# Binder design against a Lachnobacterium bovis carboxylesterase

The target is pimeloyl-ACP methyl ester carboxylesterase from Lachnobacterium bovis.

Target sequence: MKNFTKKLLFFTTLSIVTMEGYNKYISYKSKEDLKDSSVNGDYYDYKYGNIYYKKRGHGSPLLLIHDLNPMASSKEWDKLSVLLEKNHTVYTIDLLGCGLSDKPNLTYTTYFYVQLINSFIKNVIKEETTVVASHLSNTVVTMANQMEPDLFTKLFLINPISPDCTRGDINFIEKLKKKLINTPILGTFIYNITFSKKNILNVFKEGYFYDFTKIDQSLLNTYHANSHIDNSAGKYLYSSMISNYLDVNLNNAYENIQTETTIISSRNNFASNEEFNTIANKNDQIDVITISNCKLMPHLENPIKISKLINK

Starting minibinder, 72 residues: MRDYDDEDYDLEEELAKADPGFREWLLAQLRLIVAENGGPNLSDEEIIRAFMEELDVSERQARQMLEVLRAS

Predicted structure:
């Protein structure tokens, strides 16, 4: 072996050890940060893995479904749930690939989550249910309603994405991106940097919150820990997202909704508002309500206002 | 949803269309696979097998990856 080749191999080996050390530290830290998390939930034994959920209160059933994002979990709904449990049986779910639910190495698609949501309503809730969803999970809920409308009483869709989103191609480069994120050392390391606490805080400031005083350290720490629990297995959902496996077009679905639907749109999160107003003019089942002084996550930022909209 | 067959793509052509850093990312992973499996003592066929196993790619794609790695 030439001296140059020996030096290259040595530095590559050192990089492997450094990345593995960092990945293990992040995994350990996240496990410790969630150690004191409530264990008052239950698990639904779903065919692809165990699904963590919480059930609180008494009354008509509500299912609250967090944003489709590796850092998201039922934590998204904690403040709102306390307000809603007075008049409802409130279910909050950790989607497969997120939070305290199992995170199998598979390709995550919107239809995959449609099957999960409809299965949960049938087998766990077991009655017609009002569903509240946020951001990307609105896509799942809209399709789930189209497939089995009889499962749903009413929909509340918080800041859905544009129904006109062009589907990205699933080509060789996109498939290769997914494979590269899924690698155990470099892929995990890149994922851990992508979901660093600094980067999550930037998402909160740039996307989630209009009023930065509503961001607290406990929320940030929980989002960071959720991203990295189970040896960062949330990367399997992430790799499916960045390779376009979750992209869909929903124009026909929204126009054809037969279930009473309220879209809650934040004025300070402008992108899709005009498109949904156009759809609401074509479909009597859809009402659009615009709220001020909030961005993407009004249920985190002003849960009282959201609870009043749901309880009307 | 359209799924393209991976066997129909030329890796070097696709890398030319990709983001500037993606080629470097792929090369870093390929070098890591070689290092993990014994480095300079590996035959081309052993490297190809390692690429196929670690990345779940076809033999054709693994051979193209070796060509890209050799040219770097």
């Amino acid at each position: 072996m030439k001296n140059f080749t020996k030096k290259l191999l040595f530095f590559t080996t050192l990089s492997i050890v450094t990345m593995e050390g960092y990945n293990k530290y992040i995994s350990y830290k996240s496990k410790e940060d969630l150690k004191d998390s409530s264990v008052n939930g239950d698990y639904y034994d779903y065919k692809y893995g165990n699904i963590y959920y919480k059930k609180r209160g008494h009354g008509s059933p509500l299912l609250l479904i967090h944003d489709l994002n590796p850092m998201a979990s039922s934590k998204e709904w904690d403040k709102l749930s306390v307000l809603l449990e007075k008049n409802h049986t409130v279910y909050t779910i950790d989607l497969l690939g997120c939070g305290l639910s199992d995170k199998p190495n598979l390709t995550y698609t919107t239809y995959f989550y449609v099957q999960l949501i409809n299965s949960f309503i049938k087998n766990v809730i077991k009655e017609e249910t009002t569903v509240v969803a946020s951001h990307l999970s609105n896509t799942v809920v809209t399709m789930a309603n189209q497939m089995e409308p009889d499962l749903f009483t009413k929909l509340f869709l918080i800041n859905p994405i544009s129904p006109d989103c062009t589907r990205g191609d699933i080509n060789f480069i996109e498939k290769l991106k997914k494979k590269l994120i899924n690698t155990p050392i470099l892929g995990t390391f890149i994922y851990n940097i992508t979901f660093s606490k600094k980067n999550i805080l930037n998402v909160f400031k740039e996307g989630y919150f209009y009023d930065f005083t509503k961001i607290d350290q406990s929320l940030l720490n929980t989002y960071h820990a959720n991203s990295h629990i189970d040896n960062s297995a949330g990367k399997y959902l992430y790799s499916s997202m960045i390779s376009n496996y979750l992209d869909v077009n929903l124009n026909n679905a929204y126009e054809n909704i037969q279930t009473e639907t309220t879209i809650i749109s934040s004025r300070n999160n402008f992108a899709s508002n005009e498109e949904f107003n156009t759809i609401a003019n074509k479909n009597d089942q859809i009402d659009v309500i615009t709220i001020s002084n909030c961005k993407l996550m009004p249920h985190l930022e002003n849960p009282i206002k959201i609870s009043k909209l749901i309880n009307k | 949803m359209r799924d393209y067959d991976d066997e129909d793509y030329d890796l070097e052509e696709e890398l030319a269309k990709a983001d500037p850093g993606f080629r470097e990312w792929l090369l870093a992973q390929l070098r890591l696979i070689v290092a993990e499996n014994g480095g300079p003592n590996l035959s081309d066929e052993e490297i190809i097998r390692a690429f196929m196993e670690e990345l779940d790619v076809s033999e054709r794609q693994a051979r193209q990856m070796l060509e890209v790695l050799r040219a770097s």

Every structure and binding effect here is a computed estimate, and none has been measured.

## Step 1: Y4→T

Problem: The starting design is the first reference, meaning the best design so far. Its loop residue Y4 only grazes target K175. Would Y4→T be predicted to engage the target better?

Solution: No, the two rank about equally, and the reference stays. T4 makes no lasting target contact, which suggests that the tyrosine's light touch contributes little.

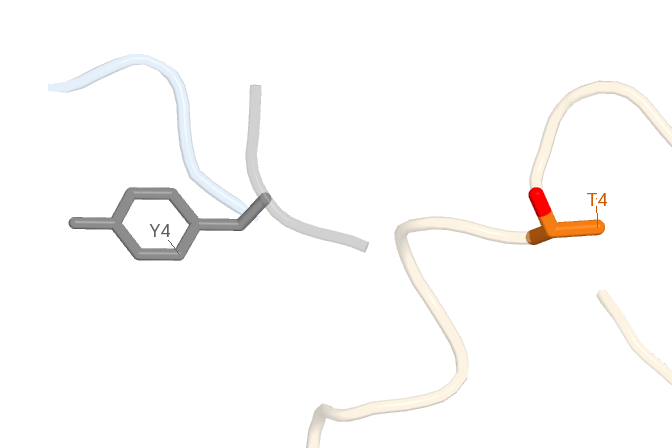
Y4→T, with no target residue near enough to draw; close-ups show old side chains in gray, new ones in orange and target residues in blue. Only one of the repeated predictions is pictured each time, with dashes for its possible hydrogen bonds; the text goes by what most predictions agree on, which may be fewer bonds.

## Step 2: E14→A

Problem: Binder E14, in helix 1, rests against target F172 and I173. Is E14→A a predicted gain, loss or wash?

Solution: A large loss, so E14 stays. The variant cannot be placed on the target with confidence. Although glutamate is charged, its carbon stem can cover hydrophobic neighbors, and alanine is probably too short to do so.

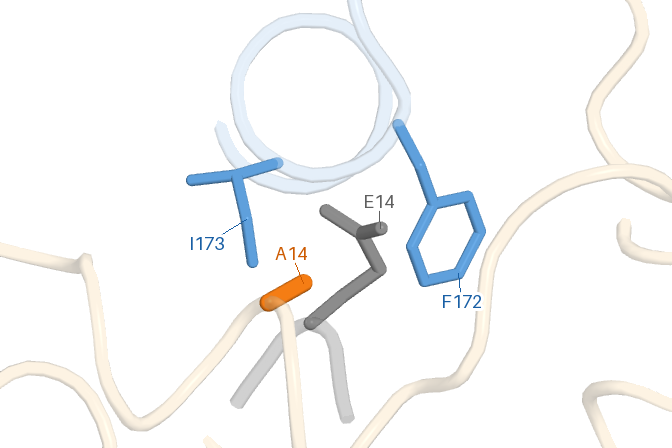
E14→A beside target F172 and I173.

## Step 3: V57→Q

Problem: Binder V57, in the loop between helices 3 and 4, leans on target K179. Does V57→Q bring stronger predicted binding?

Solution: No, predicted binding weakens sharply, and V57 stays. No reliable binding arrangement emerges. Compact valine may suit the lysine's carbon chain, or hold the loop in shape, better than flexible, polar glutamine.

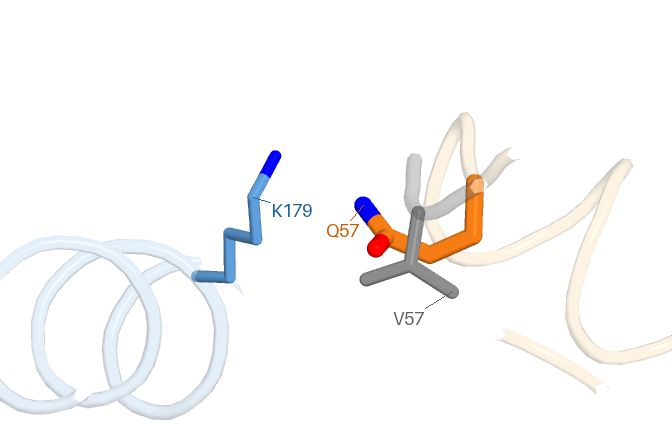
V57→Q overlaid on the reference pose, with target K179.

## Step 4: F22→R

Problem: Binder F22, in helix 2, nestles among target I173, L176, K177 and L180. Should F22→R be considered a predicted gain in binding?

Solution: No, it is a large loss, and F22 stays. The model finds no convincing complex. Arginine likely fails because it replaces a nonpolar ring with a charge in a mostly hydrophobic patch.

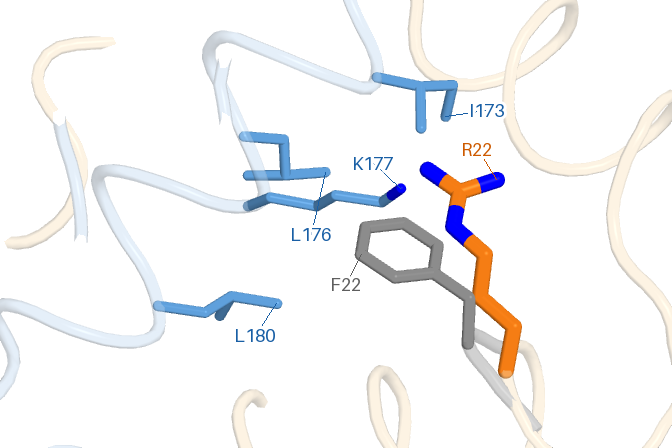
F22→R overlaid on the reference pose, with target I173, L176, K177 and L180.

## Step 5: D6→A

Problem: Binder D6 lies in the opening loop and has no consistent contact with the target. Would D6→A be predicted to outperform the reference?

Solution: No, the reference is strongly preferred and is kept. The variant's placement is uncertain, and the contacts do not explain why. Aspartate might help shape the binder's own loop, but that is conjecture.

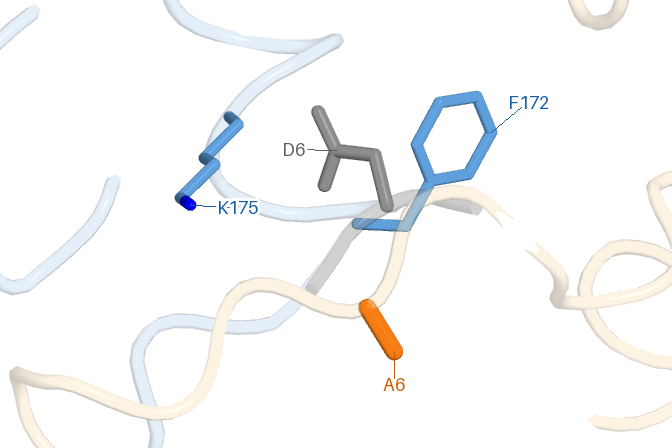
D6→A near target F172 and K175.

## Step 6: Q29→V

Problem: Binder Q29, in helix 2, touches target L180 and T183 and hydrogen bonds to T183. Is the forecast for Q29→V a gain, a loss or a wash?

Solution: A large loss, so Q29 stays. V29 meets target L180 and L186 but gives up both the packing and the hydrogen bond with T183. The site seems to suit glutamine's combination of reach and a polar tip.

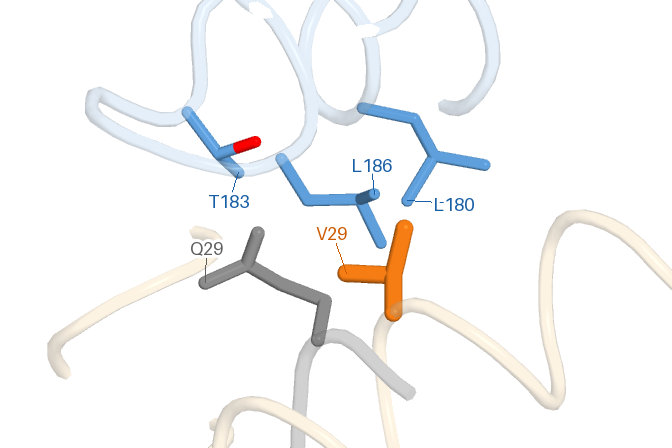
Q29→V with target L180, T183 and L186.

## Step 7: L32→I

Problem: Binder L32, further along helix 2, sits against target I16 and L186. Does L32→I strengthen modelled binding?

Solution: Yes, modelled binding improves, and this variant becomes the reference. I32 keeps the same partners, while neighboring binder R31 gains contact with target L8. Isoleucine branches closer to the backbone than leucine, which may seat the helix more favorably on this hydrophobic surface.

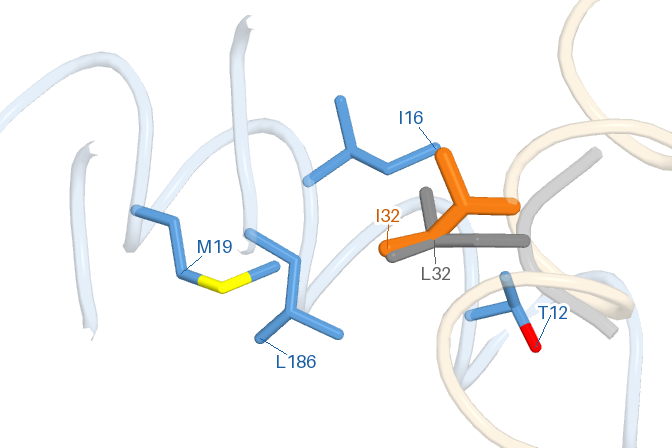
L32→I among target T12, I16, M19 and L186.

## Step 8: Q29→M

Problem: In the reference, which now carries I32, Q29 still lies against target L180 and hydrogen bonds to T183. Should Q29→M count as a predicted gain?

Solution: No, it ranks far lower, and Q29 stays. No trustworthy pose is found. Methionine has roughly glutamine's reach but lacks its amide, so length alone appears insufficient.

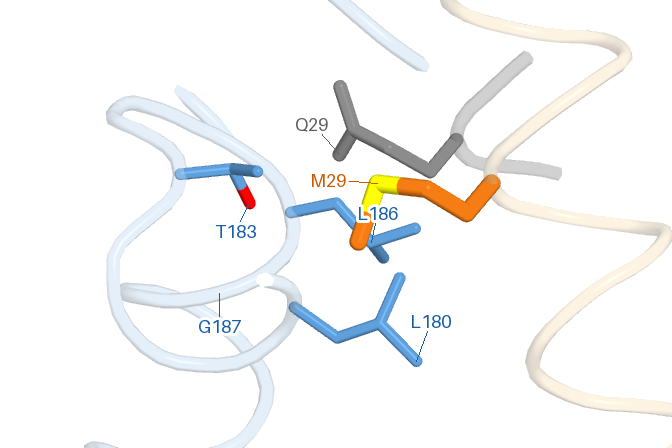
Q29→M with target L180, T183, L186 and G187.

## Step 9: F22→E

Problem: The ring of binder F22 contacts target I173, L176, L180 and the positively charged K177. Would the model prefer F22→E over the reference?

Solution: No, it favors the reference by a wide margin, and F22 stays. The variant has no dependable placement. Glutamate could in principle pair with a lysine, but both charges fail here, suggesting that the patch needs nonpolar bulk.

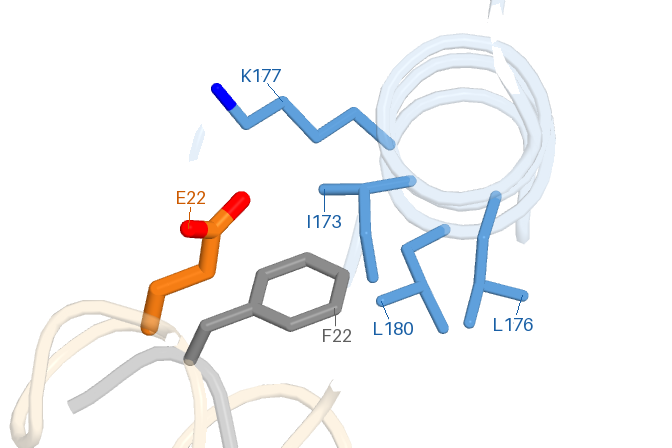
F22→E overlaid on the reference pose, with target I173, L176, K177 and L180.

## Step 10: Q29→N

Problem: Binder Q29 touches target L180 and offers its amide to T183. Q29→N shortens the side chain by one carbon. Is that a predicted gain, loss or wash?

Solution: A large loss, and Q29 stays. N29 still hydrogen bonds to target T183 and contacts L180 and L186, but no longer packs against T183. Binder W25 also loses target L186, and binder R31 loses target L8. The hydrogen bond alone is not enough; making it with a shorter side chain may pull helix 2 out of position.

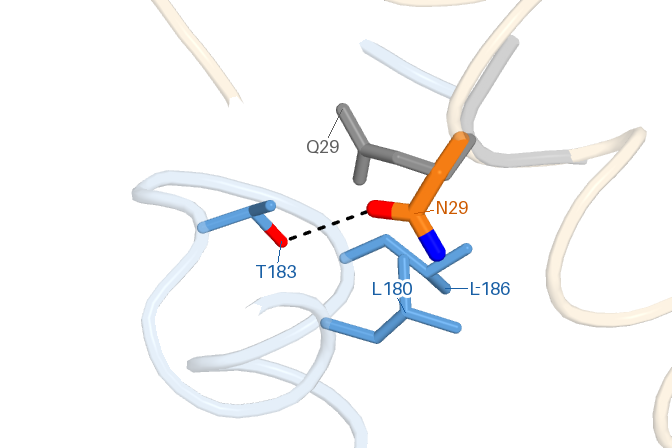
Q29→N with target L180, T183 and L186.

## Step 11: Y9→F

Problem: Binder Y9, in the loop before helix 1, rests on target F172. Does Y9→F, which removes the ring's hydroxyl, bring stronger predicted binding?

Solution: Yes, predicted binding is stronger, and F9 joins I32 in the new reference. F9 still meets F172. Elsewhere, binder R31 gains target F4, and binder L55 gains target L176. Around target K179, binder D56 adds packing, while the backbone hydrogen bonds from L55 and D56 and the V57 contact disappear. A fully nonpolar ring may suit F172 better, though the wider rearrangement could also account for the gain.

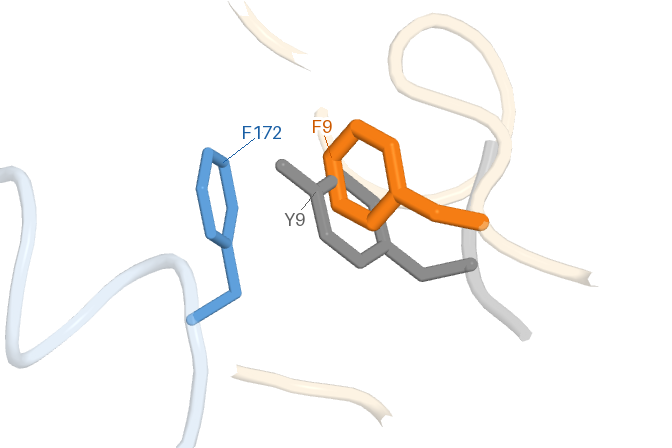
Y9→F against target F172.

## Step 12: I32→L

Problem: Binder I32 contacts target I16 and L186. With F9 present, should I32→L be expected to gain binding?

Solution: No, it is predicted to lose a great deal, so I32 stays. Leucine keeps the same partners, but binder R31 loses target F4, and binder I47 loses target M1. As in step 7, the branching here seems to influence how the binder meets the target's N-terminal stretch.

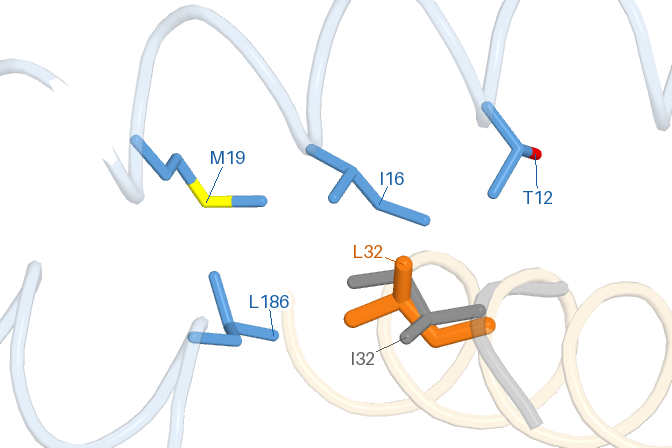
I32→L among target T12, I16, M19 and L186.

## Step 13: D3→R

Problem: Binder D3, in the opening loop, forms a salt bridge with target K175 in the starting design but has no regular target contact in the reference. Would D3→R be predicted to bind better?

Solution: No, neither is clearly preferred, and D3 stays. R3 also finds no stable partner, which probably explains why reversing the charge matters so little. Binder R31 and I47 lose target F4 and M1, respectively, without evident cost, so those contacts alone cannot explain step 12.

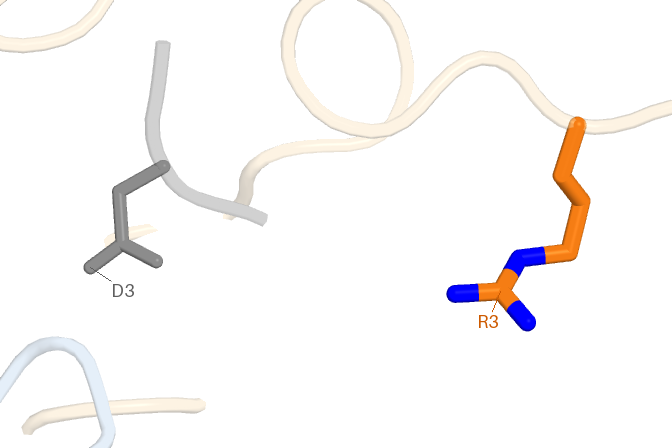
D3→R, with no target residue near enough to draw.

## Step 14: D3→Y

Problem: Binder D3 has no settled partner on the target. Is D3→Y a computed gain, loss or wash?

Solution: A wash, and the reference is kept. Y3 likewise stays unengaged. Target K177 gains a salt bridge with binder D19 and loses contact with binder W25. Position 3 appears to lie outside the working interface.

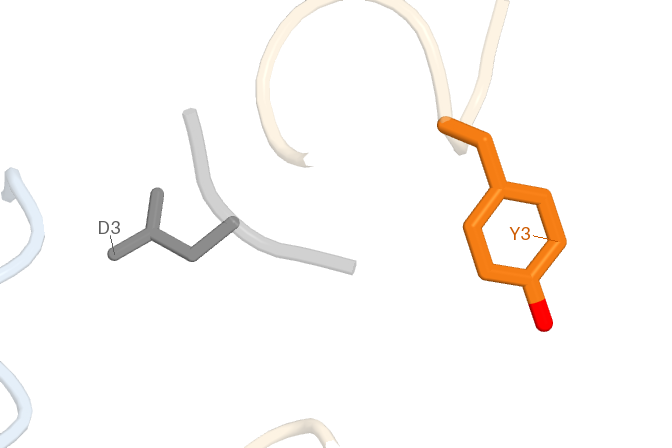
D3→Y, with no target residue close enough to show.

## The best design and what the target favors

The best design carries L32→I and Y9→F. It is predicted to bind far better than the start, with a confidently modelled interface.

Final sequence: MRDYDDEDFDLEEELAKADPGFREWLLAQLRIIVAENGGPNLSDEEIIRAFMEELDVSERQARQMLEVLRAS

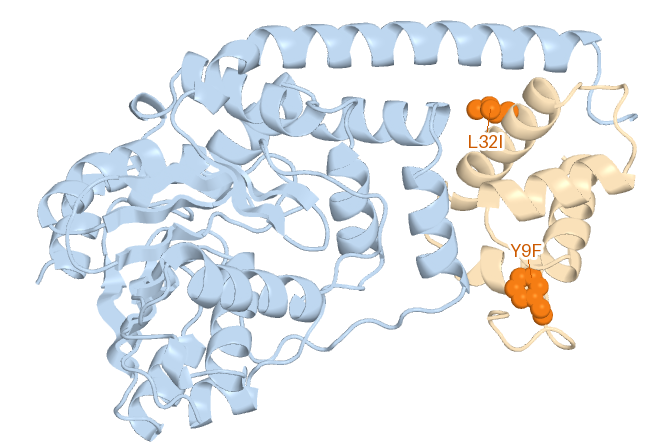
The final complex, with the target in pale blue, the binder in pale orange and the changed side chains as orange spheres.

The predictions favor a largely hydrophobic interface built around binder helix 2. They support a large nonpolar ring at position 22, facing target I173, L176, K177 and L180, and isoleucine over leucine at 32, facing I16 and L186. Between them, position 29 favors glutamine, whose length and amide both seem to matter at target T183. Binder W25 covers target L180, I181, L186 and I190, though its importance is untested.

Around target F172, the model prefers phenylalanine to tyrosine at binder position 9 and long glutamate to alanine at 14. Binder D6 and V57 are worth keeping even though neither has a steady target contact in the final model, while positions 3 and 4 tolerate the changes tried.

The predictions argue against charge at 22, against valine, methionine or asparagine at 29, and against assuming that a similar side chain, or one that barely meets the target, can be swapped at no cost.